Researcher: The target is acylphosphatase from a Saprospiraceae bacterium: MKLKGCYWKIRGKVQGVWYRASAKQEADRLGLRGHVNNEPDGSVCISVYGNAEDIKKFKVWCWNGPLNAMVESIEEEELPFIVLSDFAIHK

The starting nanobody, numbered sequentially rather than by an antibody scheme, is: QVQLVESGGGLVQAGGSLRLSCAASGFTSTPNLLAWYRQAPGKEREWVAAIVPRTGEIKYADSVKGRFTISRDNAKNTVYLQMNSLKPEDTAVYYCYVLQGRQYWGQGTQVTVSA

The two are predicted to dock like this:
Amino acid sequence: MKLKGCYWKIRGKVQGVWYRASAKQEADRLGLRGHVNNEPDGSVCISVYGNAEDIKKFKVWCWNGPLNAMVESIEEEELPFIVLSDFAIHK
Amino acid sequence: QVQLVESGGGLVQAGGSLRLSCAASGFTSTPNLLAWYRQAPGKEREWVAAIVPRTGEIKYADSVKGRFTISRDNAKNTVYLQMNSLKPEDTAVYYCYVLQGRQYWGQGTQVTVSA
Repeated sequence: MKLKGCYWKIRGKVQGVWYRASAKQEADRLGLRGHVNNEPDGSVCISVYGNAEDIKKFKVWCWNGPLNAMVESIEEEELPFIVLSDFAIHK
Repeated sequence: QVQLVESGGGLVQAGGSLRLSCAASGFTSTPNLLAWYRQAPGKEREWVAAIVPRTGEIKYADSVKGRFTISRDNAKNTVYLQMNSLKPEDTAVYYCYVLQGRQYWGQGTQVTVSA
């Protein structure tokens, strides 16, 4: 089991469509920790930490998102692992 | 123009204390994570302590829990790491870290704990 961290910048029609709340539900289901927030440029940013296989599943989910989302791109950066208590929505 | 400037490292005997400081500037919004990481020779960089500003959560690695205290001064935009009861195993380069839009690292400050 390999623990890692990823940072995603998600662009498209992703704000105002319940993306952050839906991402938290899915991250919680997968046992992943981190955060999700809206950025002023219209993107959604996610940090995610946990099992590498579960992060891969979460990325697949992130490409789909909730019903009204339209994801155009996801930029990824590797993060150094850290233990956090939960997956949190940041404003 | 994001800048992270660390200070406070040095040589100390086991059982001693040091206080690290990280002055952060150039950030336009509240960071998602403020942390200290460390890297010993030949080892991977590991997290030490973190603050999640938006929730107030504070976390410590098990190896430093009860000995290290992370804090911040919002007015000065400065993060601190108080390190007490230092052990030779704490010898490492300590890095200030900020996650906001992307990752930002300080240059690192050497902490050396002699037996």

Modeller: Every structure and binding change here is a computational prediction, not an experimental observation.

Researcher: The first variant combines R54Y, K59Y and G101L. The binder's Arg54 rests against target His90, Lys59 against target Val83, and Gly101's backbone hydrogen-bonds to target Tyr7. Is binding predicted to stay intact?

Modeller: Yes, and predicted binding improves, so this becomes the working design. Tyr54 reaches target His90 and Lys91, while Tyr59 lies against target Leu84 and Ser85, hydrogen-bonding to the latter. Leu101 keeps the backbone bond. Binder Tyr37 gains a bond to target Phe81's backbone, and binder Glu57 loses some contact with Ser85. The rings may cover this target loop better than flexible, charged chains, though no substitution is isolated.

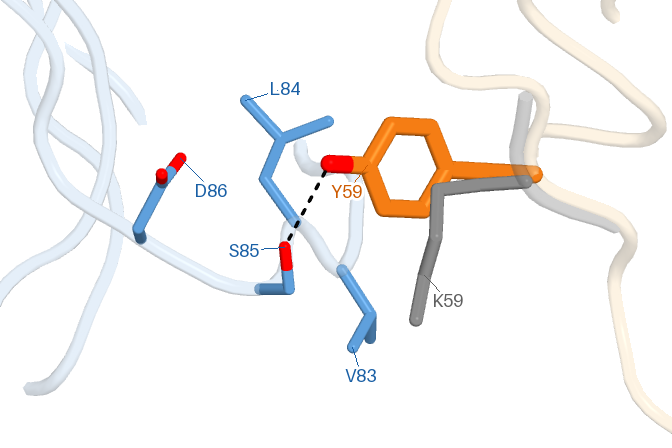
K59Y beside target Val83, Leu84 and Ser85, with the old side chain gray, the new one orange and the target's residues blue. Dashes in these pictures mark polar contacts in a single prediction; the text counts only contacts that most of the models share.

Researcher: Y54E replaces the ring against target His90 and Lys91, and L101V changes the residue bonded to target Tyr7. Is this a stronger predicted binder?

Modeller: No, it is predicted to be far weaker. Val101 keeps the backbone bond, but Glu54 touches only His90, despite a charge that could suit Lys91. Losing the ring's broad surface is a plausible cause, though valine may contribute.

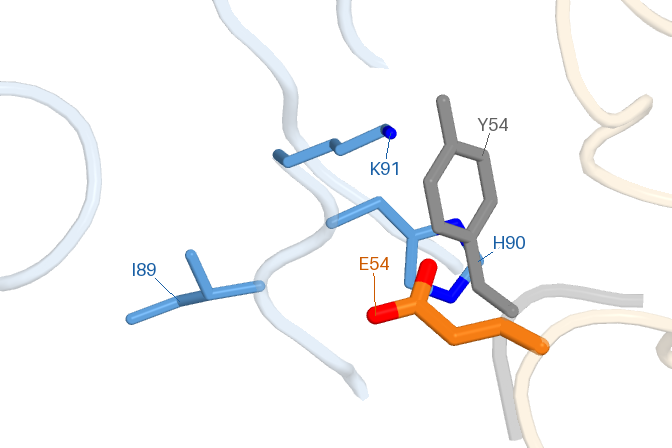
Y54E beside target Ile89, His90 and Lys91.

Researcher: Binder Leu33 sits against target Ile82, which binder Ala50 only grazes. What do L33A and A50F, with Y54T beside target His90, do to predicted binding?

Modeller: They weaken it greatly, and no reliable bound arrangement emerges, so the new contacts are unknown. Alanine may leave Ile82 poorly covered, or phenylalanine may crowd it, and the ring at 54 is gone too.

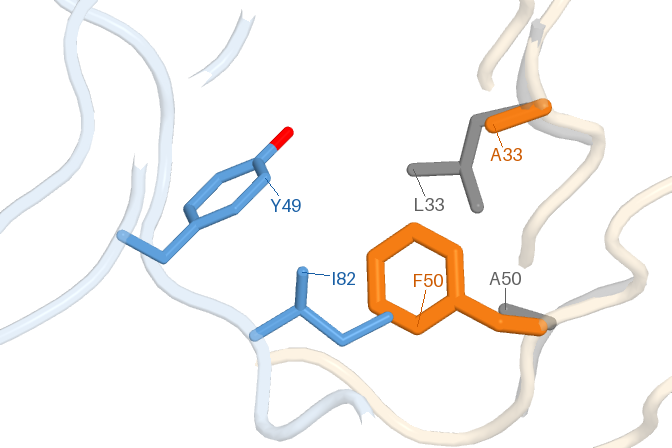
A50F and L33A, laid onto the earlier design's pose, near target Tyr49 and Ile82.

Researcher: L33M, Y59W and Q103Y alter the contacts with target Ile82, Leu84 and Ser85, and the strand from Glu77 to Leu79, where binder Gln103 makes hydrogen bonds. Does the modelled variant hold on as well as before?

Modeller: No, it is predicted to hold on far less well, and its placement is uncertain. Tyrosine probably cannot reproduce glutamine's bonds to Glu77 and the Glu78 backbone, and tryptophan may be too bulky.

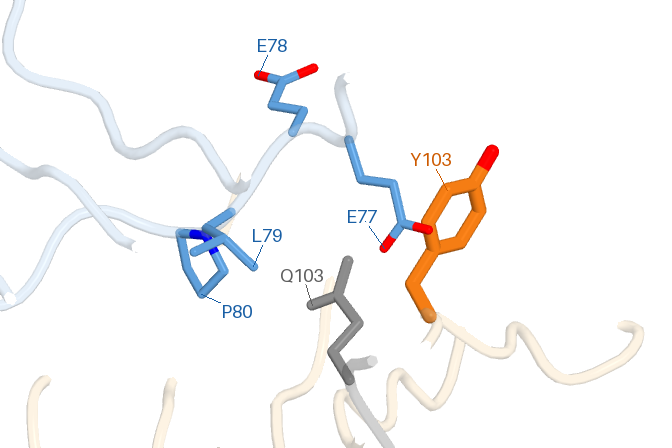
Q103Y beside target Glu77, Glu78 and Leu79.

Researcher: L33I, Y54M and L101I change residues touching target Ile82, His90 and Lys91, and Tyr7. Do they leave predicted binding intact?

Modeller: No, they impair it severely, leaving no trustworthy contacts to inspect. Isoleucine branches closer to the backbone than leucine, so it may fit differently, while methionine lacks tyrosine's flat face.

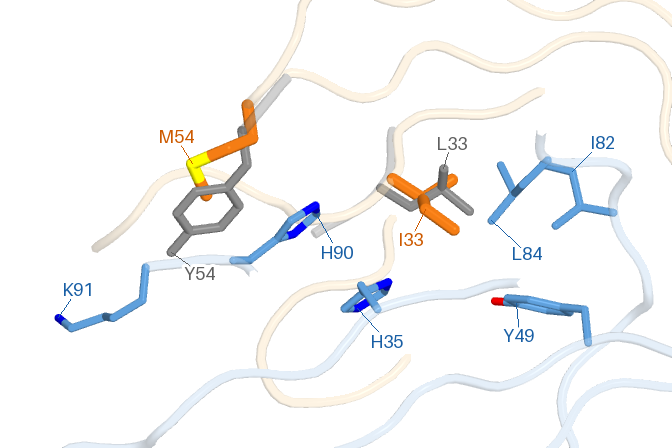
L33I and Y54M near target Ile82, His90 and Lys91.

Researcher: Binder Asn32 hydrogen-bonds to target His35 and His90, Val52 brushes target Leu84 and His90, and Tyr54 also meets His90. Is the N32F, V52I, Y54G variant expected to bind more strongly?

Modeller: No, it is predicted to bind far more weakly, with no dependable complex. Phenylalanine cannot supply asparagine's side-chain hydrogen bonds, and glycine removes the ring at 54, so the fit around His90 plausibly suffers twice.

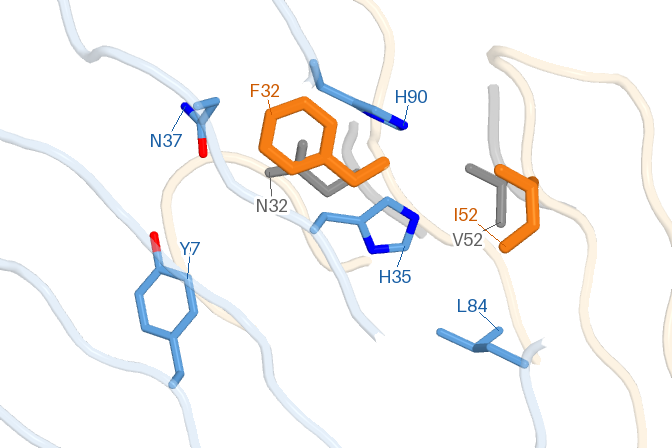
N32F and V52I near target His35, Leu84 and His90.

Researcher: Binder Tyr97 leans on target Pro80, and Leu101's backbone bonds to target Tyr7. What do Y97M and L101K do to binding?

Modeller: Predicted binding drops sharply, and the geometry is unresolved. Aromatic rings often pair well with proline, which methionine may do less effectively, but the added lysine could also be responsible.

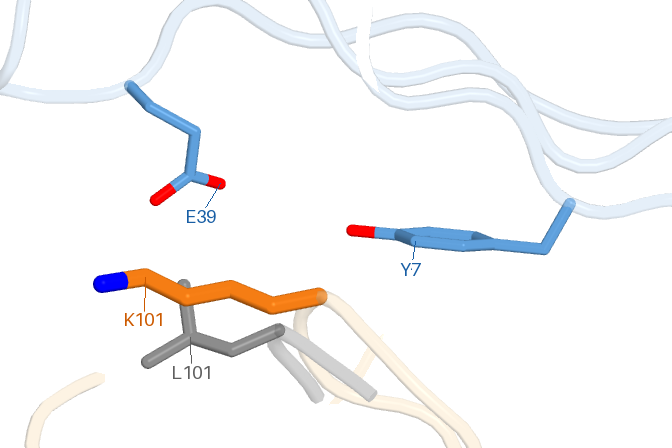
L101K near target Tyr7 and Glu39.

Researcher: N32Y replaces the amide bonded to target His35 and His90, and Y54L the ring beside target His90 and Lys91. Does this variant still hold on as well?

Modeller: No, its computed hold is much poorer, and it cannot be placed reliably. Tyrosine can hydrogen-bond but may be too large at 32, and leucine may be a poor substitute for the ring at 54.

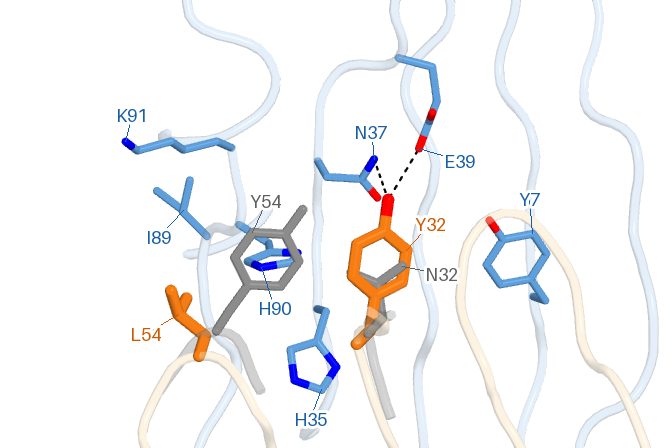
N32Y and Y54L near target His35, His90 and Lys91.

Researcher: Binder Asn32 bonds to those histidines, Glu57 sits near the like charge of target Asp86, and Leu99 touches target Tyr7 and Leu79. Do N32V, E57L and L99H leave binding intact?

Modeller: No, predicted binding is badly impaired. Without a credible structure, I can only infer that any relief from charge repulsion is outweighed by lost hydrogen bonds or by polar histidine at a hydrophobic contact.

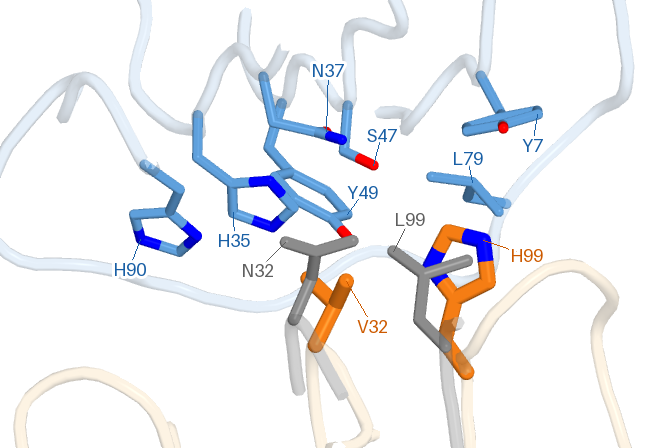
L99H and N32V near target Tyr7, His35, Leu79 and His90.

Researcher: Y97H and L99M alter contacts with target Pro80, Tyr7 and Leu79, and R102Q replaces an arginine that skims target Tyr7 and Glu77. Is this a stronger binder?

Modeller: No, it is a far weaker one in the prediction, with no clear docking position. A smaller, more polar ring and a more flexible chain may cover Pro80 and Leu79 poorly. A positive charge near Glu77 also disappears.

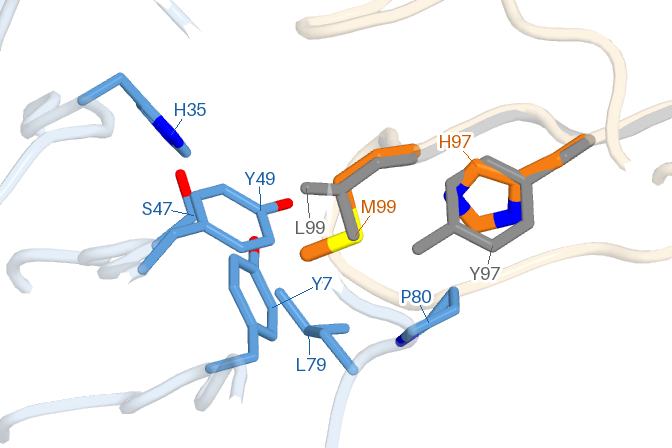
L99M and Y97H, laid onto the earlier design's pose, near target Tyr7, Leu79 and Pro80.

Researcher: Binder Leu101 bonds to target Tyr7, Arg102 lightly touches it, and Gln103 bonds to target Glu77 and Glu78. What do L101K, R102Y and Q103L do to binding?

Modeller: They greatly weaken modelled binding, and the new contacts are uncertain. Losing both arginine's charge and glutamine's amide probably suits this acidic strand poorly.

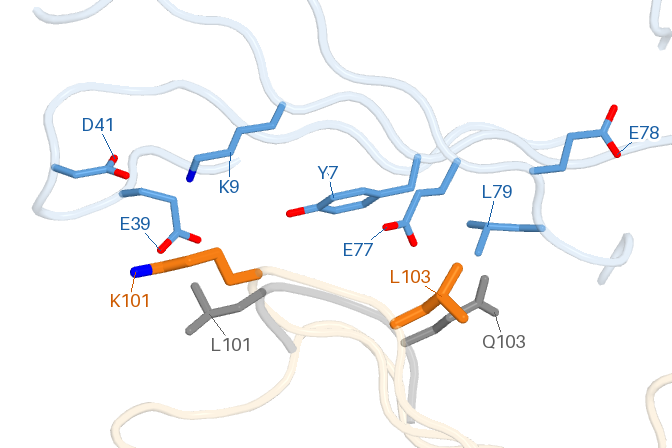
Q103L and L101K near target Tyr7, Glu77 and Glu78.

Researcher: V52A, E57Y and Y97N change a faint contact with target Leu84 and His90, the charge near target Asp86, and the ring on target Pro80. Does the variant hold on as well?

Modeller: No, it is expected to hold on far less well, so the first variant remains the working design. No convincing complex appears, but as with methionine and histidine at 97, poorer coverage of Pro80 is a possible cause.

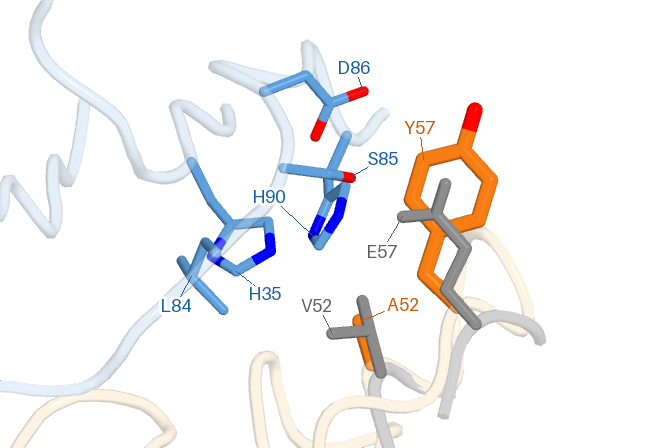
E57Y and V52A near target Leu84, Asp86 and His90.

Researcher: Binder Tyr59 touches target Leu84 and bonds to target Ser85, Gln100 has no consistent partner, and Leu101's backbone bonds to target Tyr7. Do Y59F, Q100L and L101P leave binding intact?

Modeller: Yes, and they improve predicted binding, so all three enter the working design. Phe59 stays against Leu84 and Ser85 without the hydrogen bond, and Leu100 has no steady contact. Pro101 gives up the backbone bond but nestles against target Tyr7, Glu39 and Cys45. Binder Arg102 now rests on Tyr7 and forms a salt bridge with target Glu75. Binder Asn32 switches a bond from target His35 to Asn37, and binder Leu99 leaves Tyr7. Proline may stiffen CDR3 in a useful shape, though its share cannot be separated.

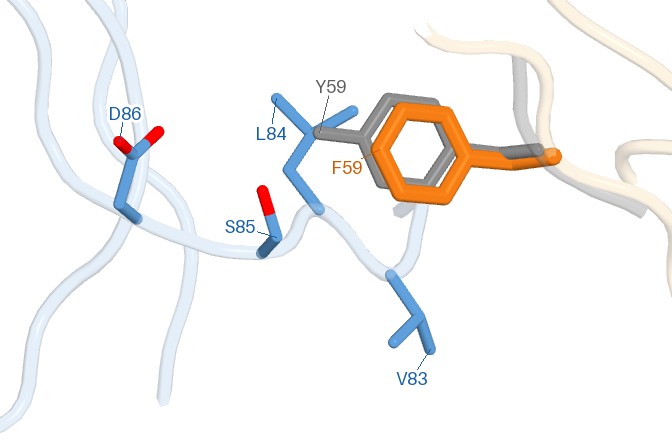
Y59F beside target Leu84 and Ser85.

Researcher: Binder Ile58 has no lasting target contact, while Tyr97 meets target Pro80. Is the I58L, Y97F variant a stronger binder?

Modeller: Yes, it is predicted to be stronger and becomes the working design. Phe97 still meets Pro80, suggesting that the hydroxyl is dispensable, and Leu58 finds no steady partner. Binder Glu57 is no longer close to target Asp86, which may ease repulsion. However, Pro101 loses target Tyr7 and Gln103 its bond to target Glu77, so the contacts do not clearly explain the gain.

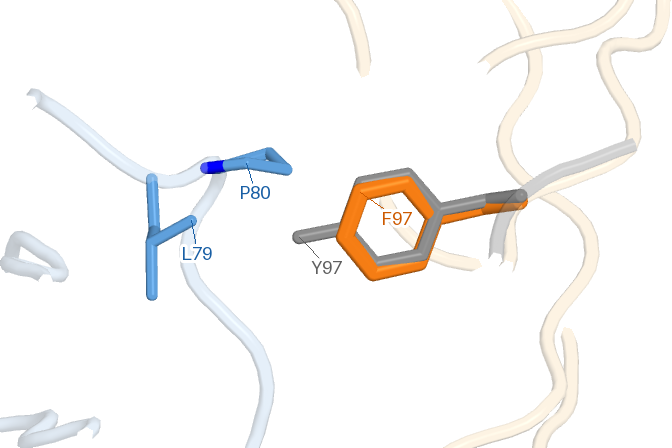
Y97F beside target Leu79 and Pro80.

Researcher: Binder Tyr54 now touches target His90, while Arg102 lies against target Tyr7 and forms salt bridges with target Glu75 and Glu77. What do Y54H and R102Y do to binding?

Modeller: They weaken predicted binding greatly, with no reliable placement. Tyrosine cannot form those salt bridges, a likely cost, although histidine at 54 may also hurt.

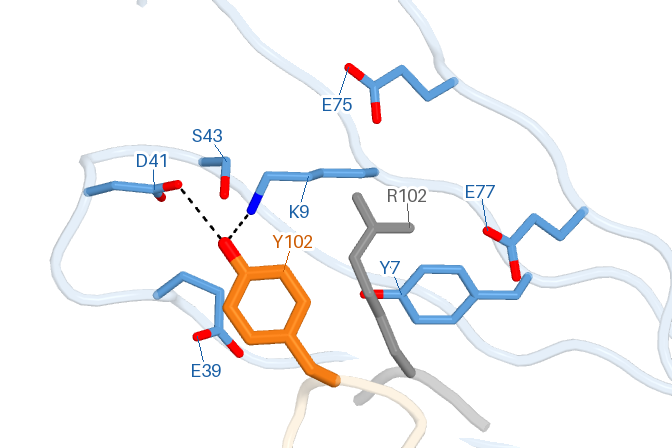
R102Y near target Tyr7, Glu75 and Glu77.

Researcher: Binder Val52 grazes target His35, Leu84 and His90, and Pro101 contacts target Glu39 and Cys45. Does the V52Q, P101W variant hold on as well as before?

Modeller: Yes, about as well in the prediction, so the working design stays unchanged. Gln52 hydrogen-bonds to His90, while Trp101 only skims target Tyr7, Glu39 and Cys45. Other contacts shift too, including binder Phe97 from target Pro80 to Leu79. Gains and losses may cancel.

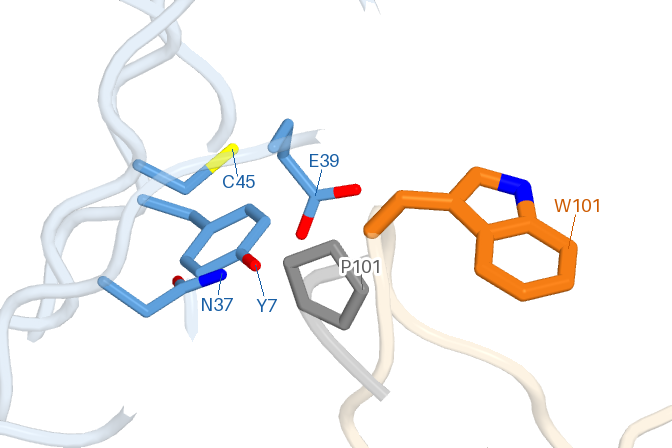
P101W near target Tyr7, Glu39 and Cys45.

Researcher: Which design is best overall?

Modeller: The one carrying R54Y, I58L, K59F, Y97F, Q100L and G101P, predicted to bind far better than the start, with a confidently modelled interface: QVQLVESGGGLVQAGGSLRLSCAASGFTSTPNLLAWYRQAPGKEREWVAAIVPYTGELFYADSVKGRFTISRDNAKNTVYLQMNSLKPEDTAVYYCFVLLPRQYWGQGTQVTVSA

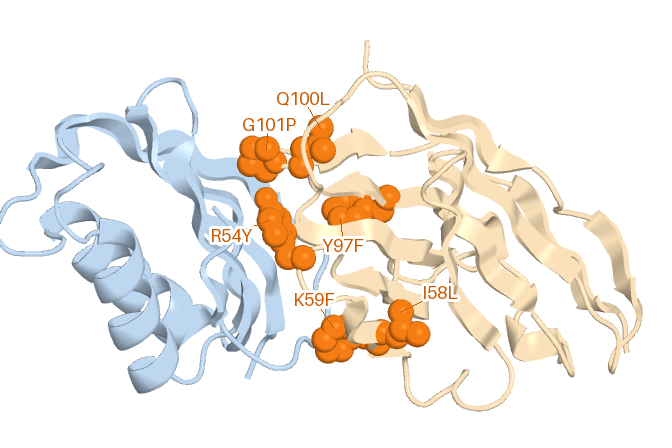
The final complex, with the target pale blue, the binder pale orange and side chains that differ from the start as orange spheres.

Researcher: What does this target want from a binder?

Modeller: The predictions favor hydrophobic and aromatic coverage of the target from Leu79 to His90. Binder Leu99 covers Leu79; Tyr37, Phe97 and Trp105 surround target Pro80; Leu33 and Trp47 meet target Ile82; Phe59 lies on target Leu84 and Ser85; and Tyr54 rests on target His90.

They also favor specific polar partners: a small amide at binder 32 for target Asn37 and His90, arginine at 102 for target Glu75 and Glu77, and glutamine at 103 for target Glu78's backbone. Proline suits 101, though it is not the only residue tolerated.

They argue against replacing binder Asn32, Leu33, Tyr54, Leu99, Arg102 or Gln103, or losing the six-membered ring at 97. Because the substitutions always come in groups, each of these preferences remains an inference.